# Side-chain edits in a minibinder against Csm2

A phenylalanine near the C-terminus of the target is the most distinctive residue of this site, with side chains from several parts of the binder gathered around it. The target is the CRISPR system Cms protein Csm2 from Bacillota, and the binder is a helical miniprotein of 78 residues. All structures and binding outcomes here come from modelling, and none has been measured.

Target sequence: MKLTKDNYVKLAEKAILDLKGRKDKRGRDIKIVTTSKIRNLLAMAADIYNEVINSQSEVLSEEIKGQINYMKIRFVYESGREATVKNLVEQADILTHIDEIGDSREQYILFNRYMEALVAYRKFYVEHDE

Starting binder sequence: SSDLSAEETARRLFKEFGLDEAFERFRRSGGSSDARDEVNAKIAKLLDSIESEYARNPDQSRAYFDAFLDLIASYRSQ

Folding the sequences together gives this model.
């Protein structure tokens, strides 16, 4: 489902609750990505966000779109390095939500908001930040 | 001159939107559907307000978000 102003908070909450409810093959709760790690992922989005918010056009420049494509590669790379990041990226459908940005300034802002909401709900629902 | 810190501003907004009481109702209710909806709505309003309040200084929005996360943790542990 595409991110909207009306759904992104609920989708972020659902993603974190679904992660929290997952079990490994021994029936134990899976390890949840740390707040520090999610914040590193958010930092990539936030750096582009600073350029997007200063943009005067609702159509994103080729330079910003290139930065978004590079960010997607970084999410894929971090997912390959850490199972906890992979689980978050899959559960929150992050790669799909990056793709749906296209050239839309408003959609990029929603994506950045979604990442912020994921961090907030991780912090609220998951007691230990190992 | 006005020099409210990101922490003081985040705490003020957190209270103004009633998010502290919403988290308390959520905790006391054991996570009821109604309390969850209230927390969700107030988080969305806070995120919108942080952006609007600091639109003239994008670097400050990161500091406010960090302060907001610390407040969330403090209410969870209470």
């Amino acid at each position: 489902m595409k991110l909207t102003k009306d759904n992104y908070v609920k989708l972020a909450e659902k993603a974190i609750l679904d992660l929290k409810g997952r079990k490994d093959k021994r029936g134990r709760d899976i390890k949840i990505v740390t707040t520090s790690k999610i914040r590193n992922l958010l930092a990539m989005a936030a750096d582009i966000y600073n350029e997007v918010i200063n943009s005067q056009s609702e159509v994103l420049s080729e330079e910003i779109k290139g930065q978004i494509n590079y960010m997607k590669i970084r999410f894929v790379y971090e997912s390959g390095r850490e199972a906890t990041v992979k689980n978050l990226v899959e559960q929150a459908d992050i790669l799909t939500h990056i793709d749906e940005i296209g050239d839309s300034r408003e959609q990029y802002i929603l994506f950045n908001r979604y990442m912020e909401a994921l961090v907030a709900y991780r912090k609220f629902y998951v007691e230990h930040d190992e | 001159s006005s020099d409210l810190s990101a922490e003081e501003t985040a705490r003020r907004l957190f209270k103004e939107f009633g998010l502290d009481e919403a988290f308390e109702r959520f905790r006391r209710s054991g996570g009821s559907s109604d309390a969850r909806d209230e927390v969700n709505a107030k988080i969305a309003k806070l995120l919108d307000s942080i952006e609007s309040e600091y639109a003239r200084n994008p670097d400050q929005s990161r500091a406010y978000f960090d302060a907001f996360l610390d407040l969330i943790a403090s209410y969870r542990s209470q």

The phenylalanine is target F124, on a mostly helical surface that mixes aromatic, aliphatic and charged groups. Every edit is made in the binder, and each variant is compared with the baseline, the best design up to that point.

## 1. F26M, E51V and R62L

With F26M, E51V and R62L together, computed binding goes down sharply. In the baseline, binder F26 rests against target F124 and Y125, binder E51 hydrogen-bonds to target Y49 and pairs with R113, and binder R62 forms a salt bridge with target D47. The edits remove an aromatic ring and both charges. The variant has no reliable placement, and their effects cannot be separated.

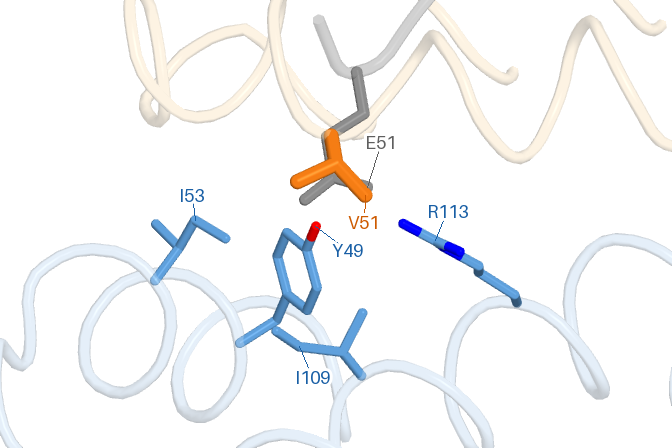
Binder edit E51V near target Y49, I53, I109 and R113, with the old side chain gray, the new one orange and target residues blue. Only one of the repeated predictions is pictured each time, with dashes for its possible hydrogen bonds; the text goes by what most predictions agree on, which may be fewer bonds.

## 2. P58L

P58L leaves predicted binding essentially unchanged. The proline, in binder helix 4, only grazes target N50. Leucine makes fuller contact there, while binder I72 loses touch with target A120. The gain and loss may cancel, and the edit is not kept.

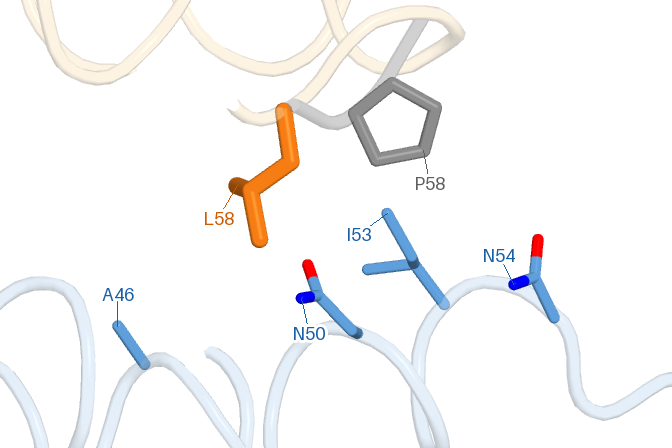
P58L with target A46, N50, I53 and N54.

## 3. F65N

Predicted binding is reduced by F65N. The phenylalanine in binder helix 4 lies against target L42, E116 and V119. A small polar amide probably cannot cover this largely nonpolar patch, although the modelled complex is too uncertain to show it.

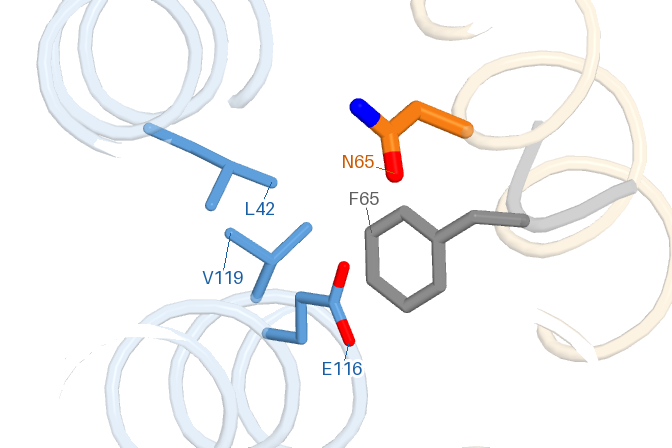
F65N with target L42, E116 and V119.

## 4. N40L, F65W and I72F

Combining N40L, F65W and I72F brings computed binding far down. Binder N40, in helix 3, hydrogen-bonds to target E13 and Y121, which a leucine side chain cannot do. The other edits enlarge binder F65 and I72, the latter set against target A120, K123 and F124. Lost hydrogen bonds and crowding are both plausible causes, but no dependable structure emerges.

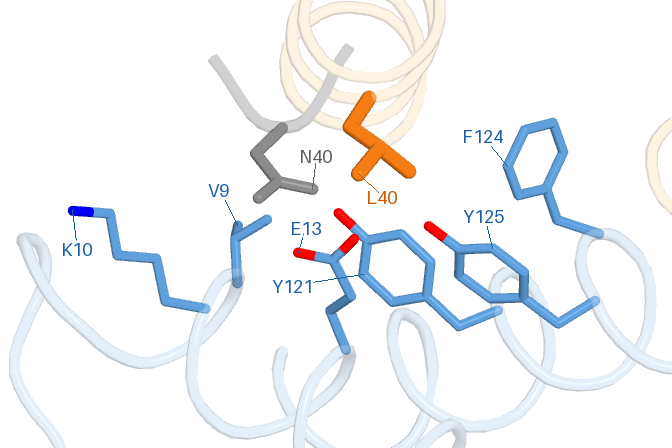
N40L with target V9, K10, E13, Y121, F124 and Y125.

## 5. F26K, R62N and R76Q

For F26K, R62N and R76Q, predicted binding is greatly reduced. Lysine puts a charge where binder F26 meets the target's aromatic rings, and asparagine cannot keep the salt bridge to target D47. Glutamine shortens binder R76, a loop residue that hydrogen-bonds to the target backbone at K123 and touches F124 and E127. The docking is uncertain, and any of these edits could be responsible.

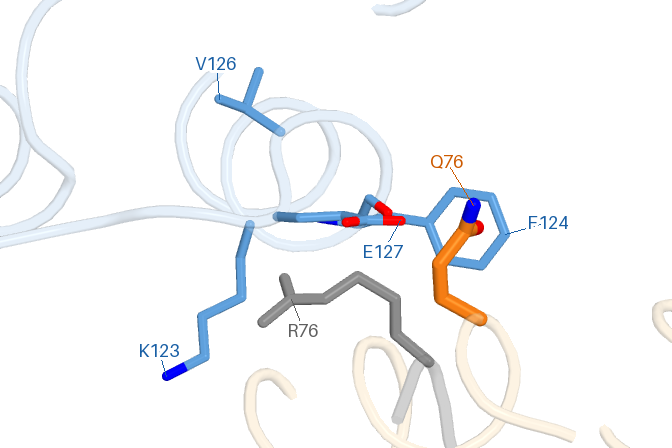
R76Q with target K123, F124, V126 and E127.

## 6. E51Q, P58T and I72S

Computed binding goes down steeply with E51Q, P58T and I72S. Glutamine removes the charge that pairs with target R113, threonine replaces the proline near target N50, and serine takes nonpolar bulk away from target F124. The model finds no convincing arrangement, and no single cause stands out.

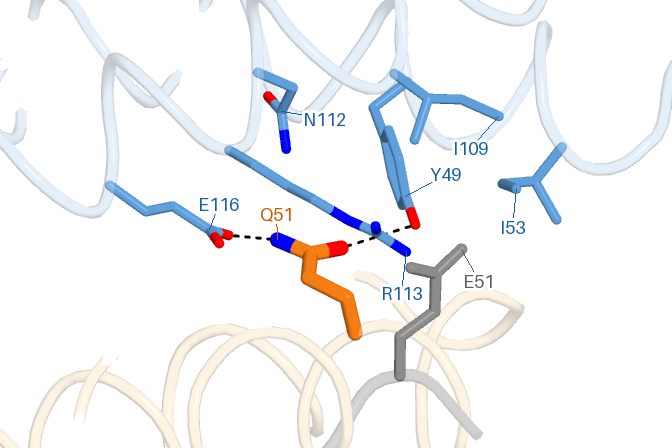
E51Q with target Y49, R113, E116 and neighbouring residues.

## 7. R36F, P58V and D66S

The variant carrying R36F, P58V and D66S has much reduced predicted binding. Binder R36, in helix 3, forms a salt bridge with target E13, and binder D66, in helix 4, forms one with target R39. Neither replacement can keep its ion pair. That may explain the drop, but the binder's position is unresolved and P58V may contribute.

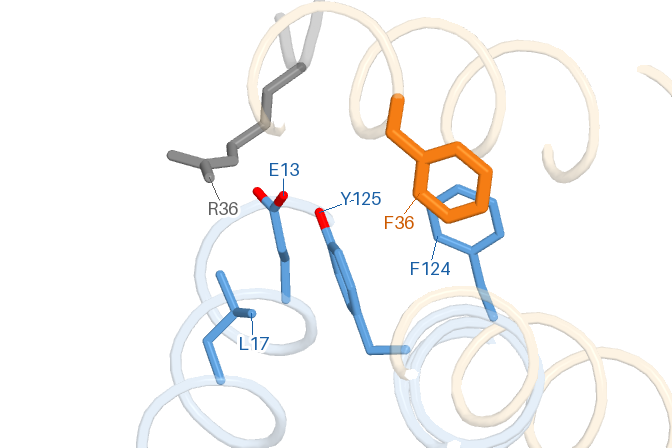
R36F, with the variant laid onto the earlier design's pose, beside target E13, L17, F124 and Y125.

## 8. A73M

A73M sends computed binding down. The alanine in binder helix 4 sits against target K123. Methionine may be too long for that space, though no trustworthy complex is available to check.

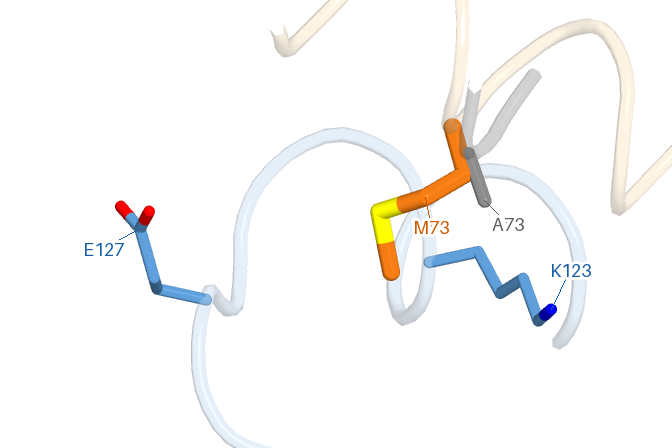
A73M with target K123 and E127.

## 9. E51H

With E51H, computed binding goes up sharply. Histidine, in binder helix 3, gives up the salt bridge to target R113 but keeps the hydrogen bond to Y49 and adds one to E116. Its ring lies against all of these target residues, and binder P58 settles against target N50. Imidazole can both donate and accept hydrogen bonds, which probably suits this mixed-charge patch better than a carboxylate close to target E116. E51H enters the baseline.

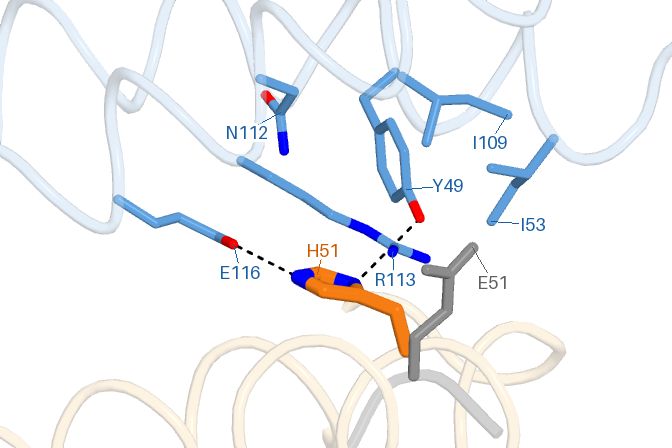
E51H with target Y49, R113, E116 and neighbouring residues.

## 10. L46V

Predicted binding is greatly improved by L46V. Neither leucine nor valine at this position in binder helix 3 makes lasting contact with the target. Elsewhere, binder R36 gains a hydrogen bond to target Y125, binder H51 gains one to target R113, and binder F68 reaches target A120, while binder P58 eases away from target N50. The smaller side chain may let the helices settle differently, an indirect effect. L46V is carried forward.

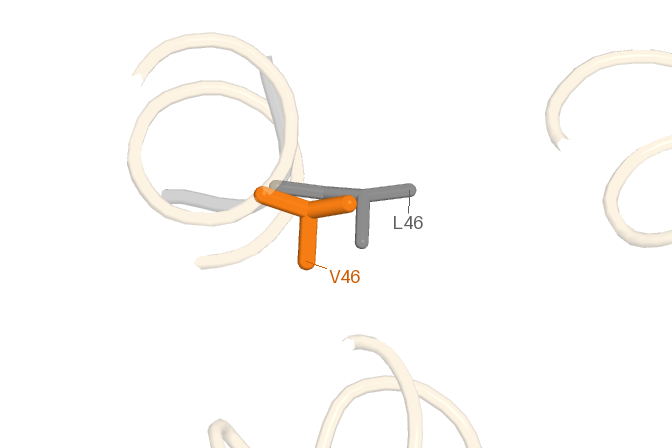
L46V, with no target residue close enough to be drawn.

## 11. R76M

R76M brings a large fall in computed binding. In this baseline, binder R76 hydrogen-bonds to the target backbone at K123 and F124 and lies along F124 and E127. Methionine offers a long side chain but no hydrogen-bond donor. Although the variant cannot be placed with confidence, the result suggests that the guanidinium group anchors the end of the target helix.

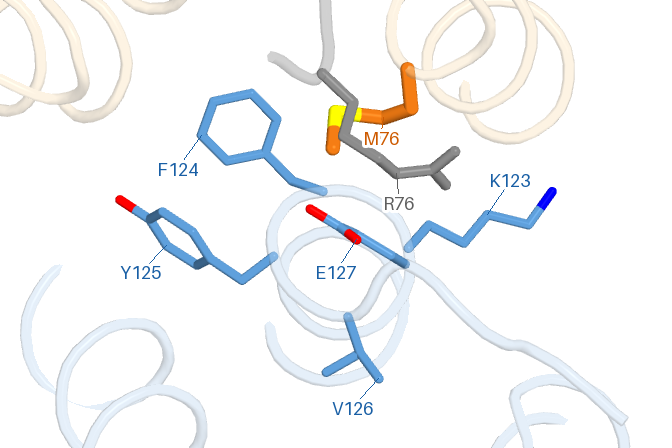
R76M with target K123 through E127.

## 12. H51Y

After H51Y, predicted binding is strongly reduced. Tyrosine still touches target Y49, R113 and E116, but trades histidine's hydrogen bonds for ones to the target backbone at N112 and R113. Binder L47 gains contact with target A117, while binder F65 loses target L42 and V119. The longer side chain seems to shift the binder at the expense of that nonpolar patch.

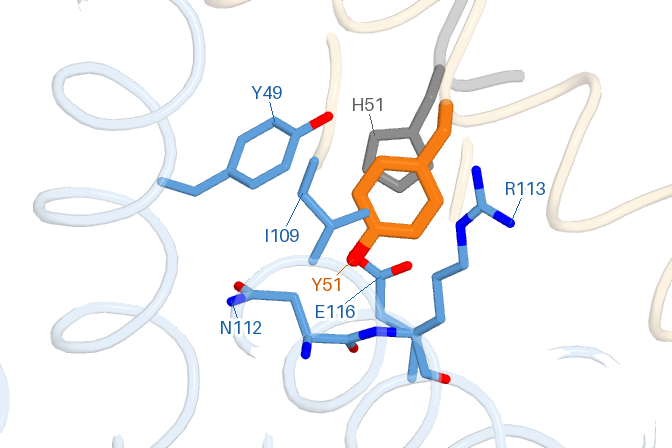
H51Y with target Y49, I109, N112, R113 and E116.

## 13. K15R, Y64E and I72V

With K15R, Y64E and I72V together, computed binding goes up. Binder positions 15 (helix 1) and 64 (helix 4) have no persistent target contact before or after, and valine at 72 keeps the contact with target F124. Binder Y54 now lies against target Y49, N50 and I53, and binder R62 no longer sits near the like charge of target R39. These changes may outweigh the loss of the hydrogen bond from binder H51 to target R113 and of binder F65's contact with target V119. No edit can be credited alone, and all three join the baseline.

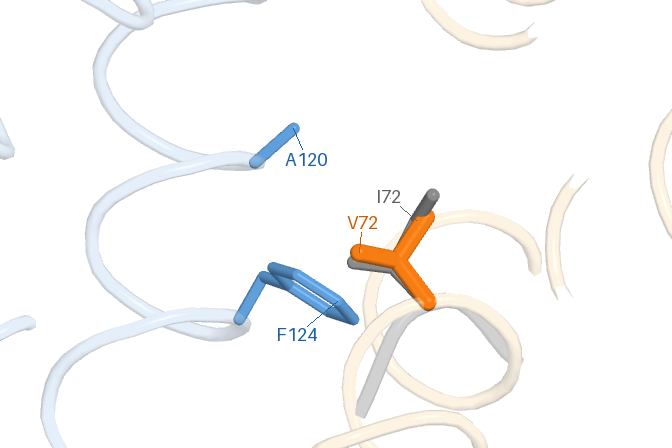
I72V with target A120 and F124.

## 14. H51I, L69W and Y75I

H51I, L69W and Y75I together leave predicted binding far lower. Isoleucine cannot make histidine's hydrogen bonds to target Y49 and E116. Tryptophan adds considerable bulk where binder L69, in helix 4, meets target V119, A120 and K123, whereas binder Y75 only brushes target F124. With no credible docking, the cause stays open.

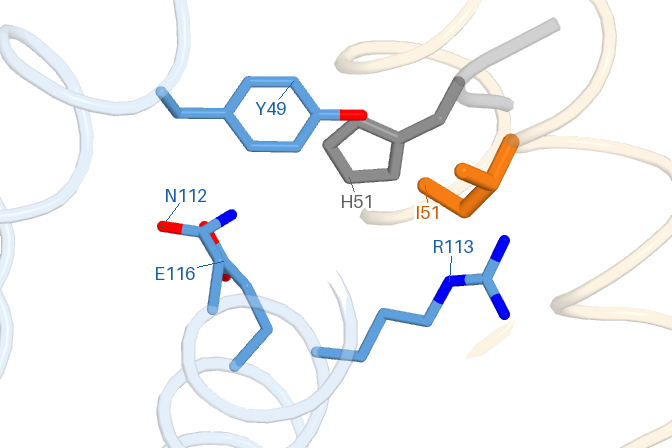
H51I with target Y49, N112, R113 and E116.

## 15. L69F

Computed binding goes down heavily with L69F. Phenylalanine keeps leucine's contacts with target V119, A120 and K123 and extends to L42 and E116. Binder L47 also reaches target E116, but binder F65 loses target L42. The new ring appears to compete with its neighbour, so wider contact need not mean a better fit.

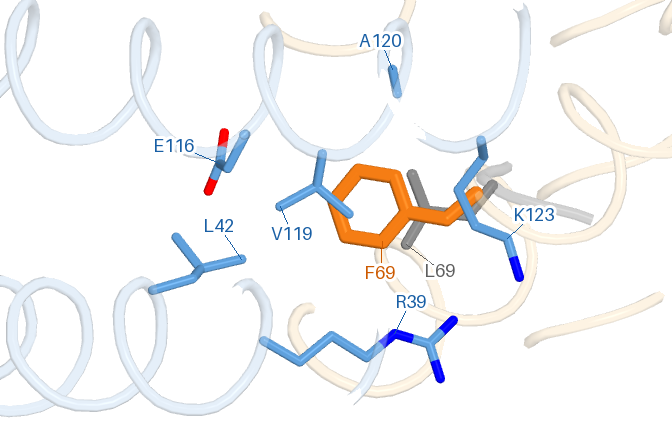
L69F with target R39, L42, E116, V119, A120 and K123.

## 16. L69D

Under L69D, predicted binding is reduced by a wide margin. Aspartate forms a salt bridge with target R39 and still touches V119 and K123, but it loses A120 and sits near the like charge of E116. Binder L47 gains target A117, while binder H51 loses target E116 and binder Y54 loses a hydrogen bond to target N50. The new ion pair probably cannot repay the repulsion and the lost nonpolar cover.

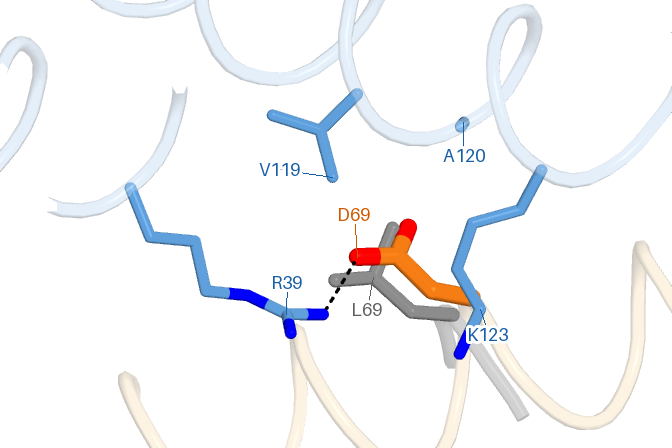
L69D with target R39, V119, A120 and K123.

## What the target wants

The best design is variant 13, which carries K15R, L46V, E51H, Y64E and I72V. Its predicted binding is greatly improved over the start, and its interface is modelled with confidence.

Final binder sequence: SSDLSAEETARRLFREFGLDEAFERFRRSGGSSDARDEVNAKIAKVLDSIHSEYARNPDQSRAEFDAFLDLVASYRSQ

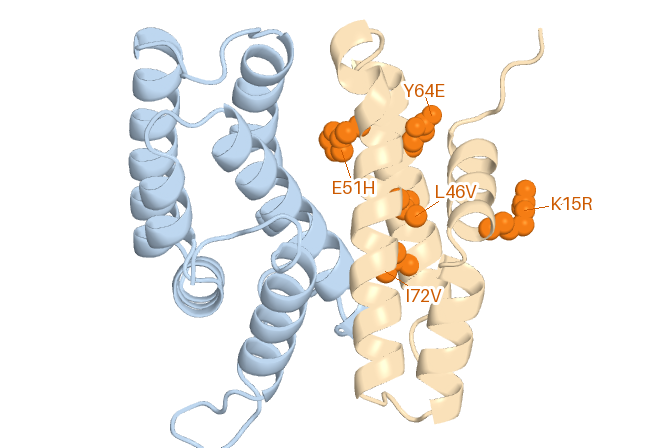
The final complex, with the target pale blue, the binder pale orange and side chains that differ from the start as orange spheres.

The predictions favor a nonpolar centre of closely matched size: phenylalanine at binder 65 against target L42, and leucine at binder 69 against target V119 and A120. Binder F23, F26 and V72 surround target F124, while binder I43 and L47 meet target Y121 and Y8, although none of these is tested alone. Away from the interface, valine is preferred to leucine at binder 46.

Among polar contacts, the predictions favor histidine at binder 51, between target Y49 and E116, and arginine at binder 76, against the target backbone at K123. The final model also pairs binder R36, D48 and D66 with target E13, R113 and R39, respectively. Binder N40 hydrogen-bonds to target E13 and Y121, and binder Y54 to target N50. The individual value of these further contacts is untested.

The predictions argue against tyrosine at binder 51, a small polar residue at 65, an aromatic ring or an acid at 69, and methionine at 73 or 76. They favor side chains that fit their patch without disturbing neighbouring contacts.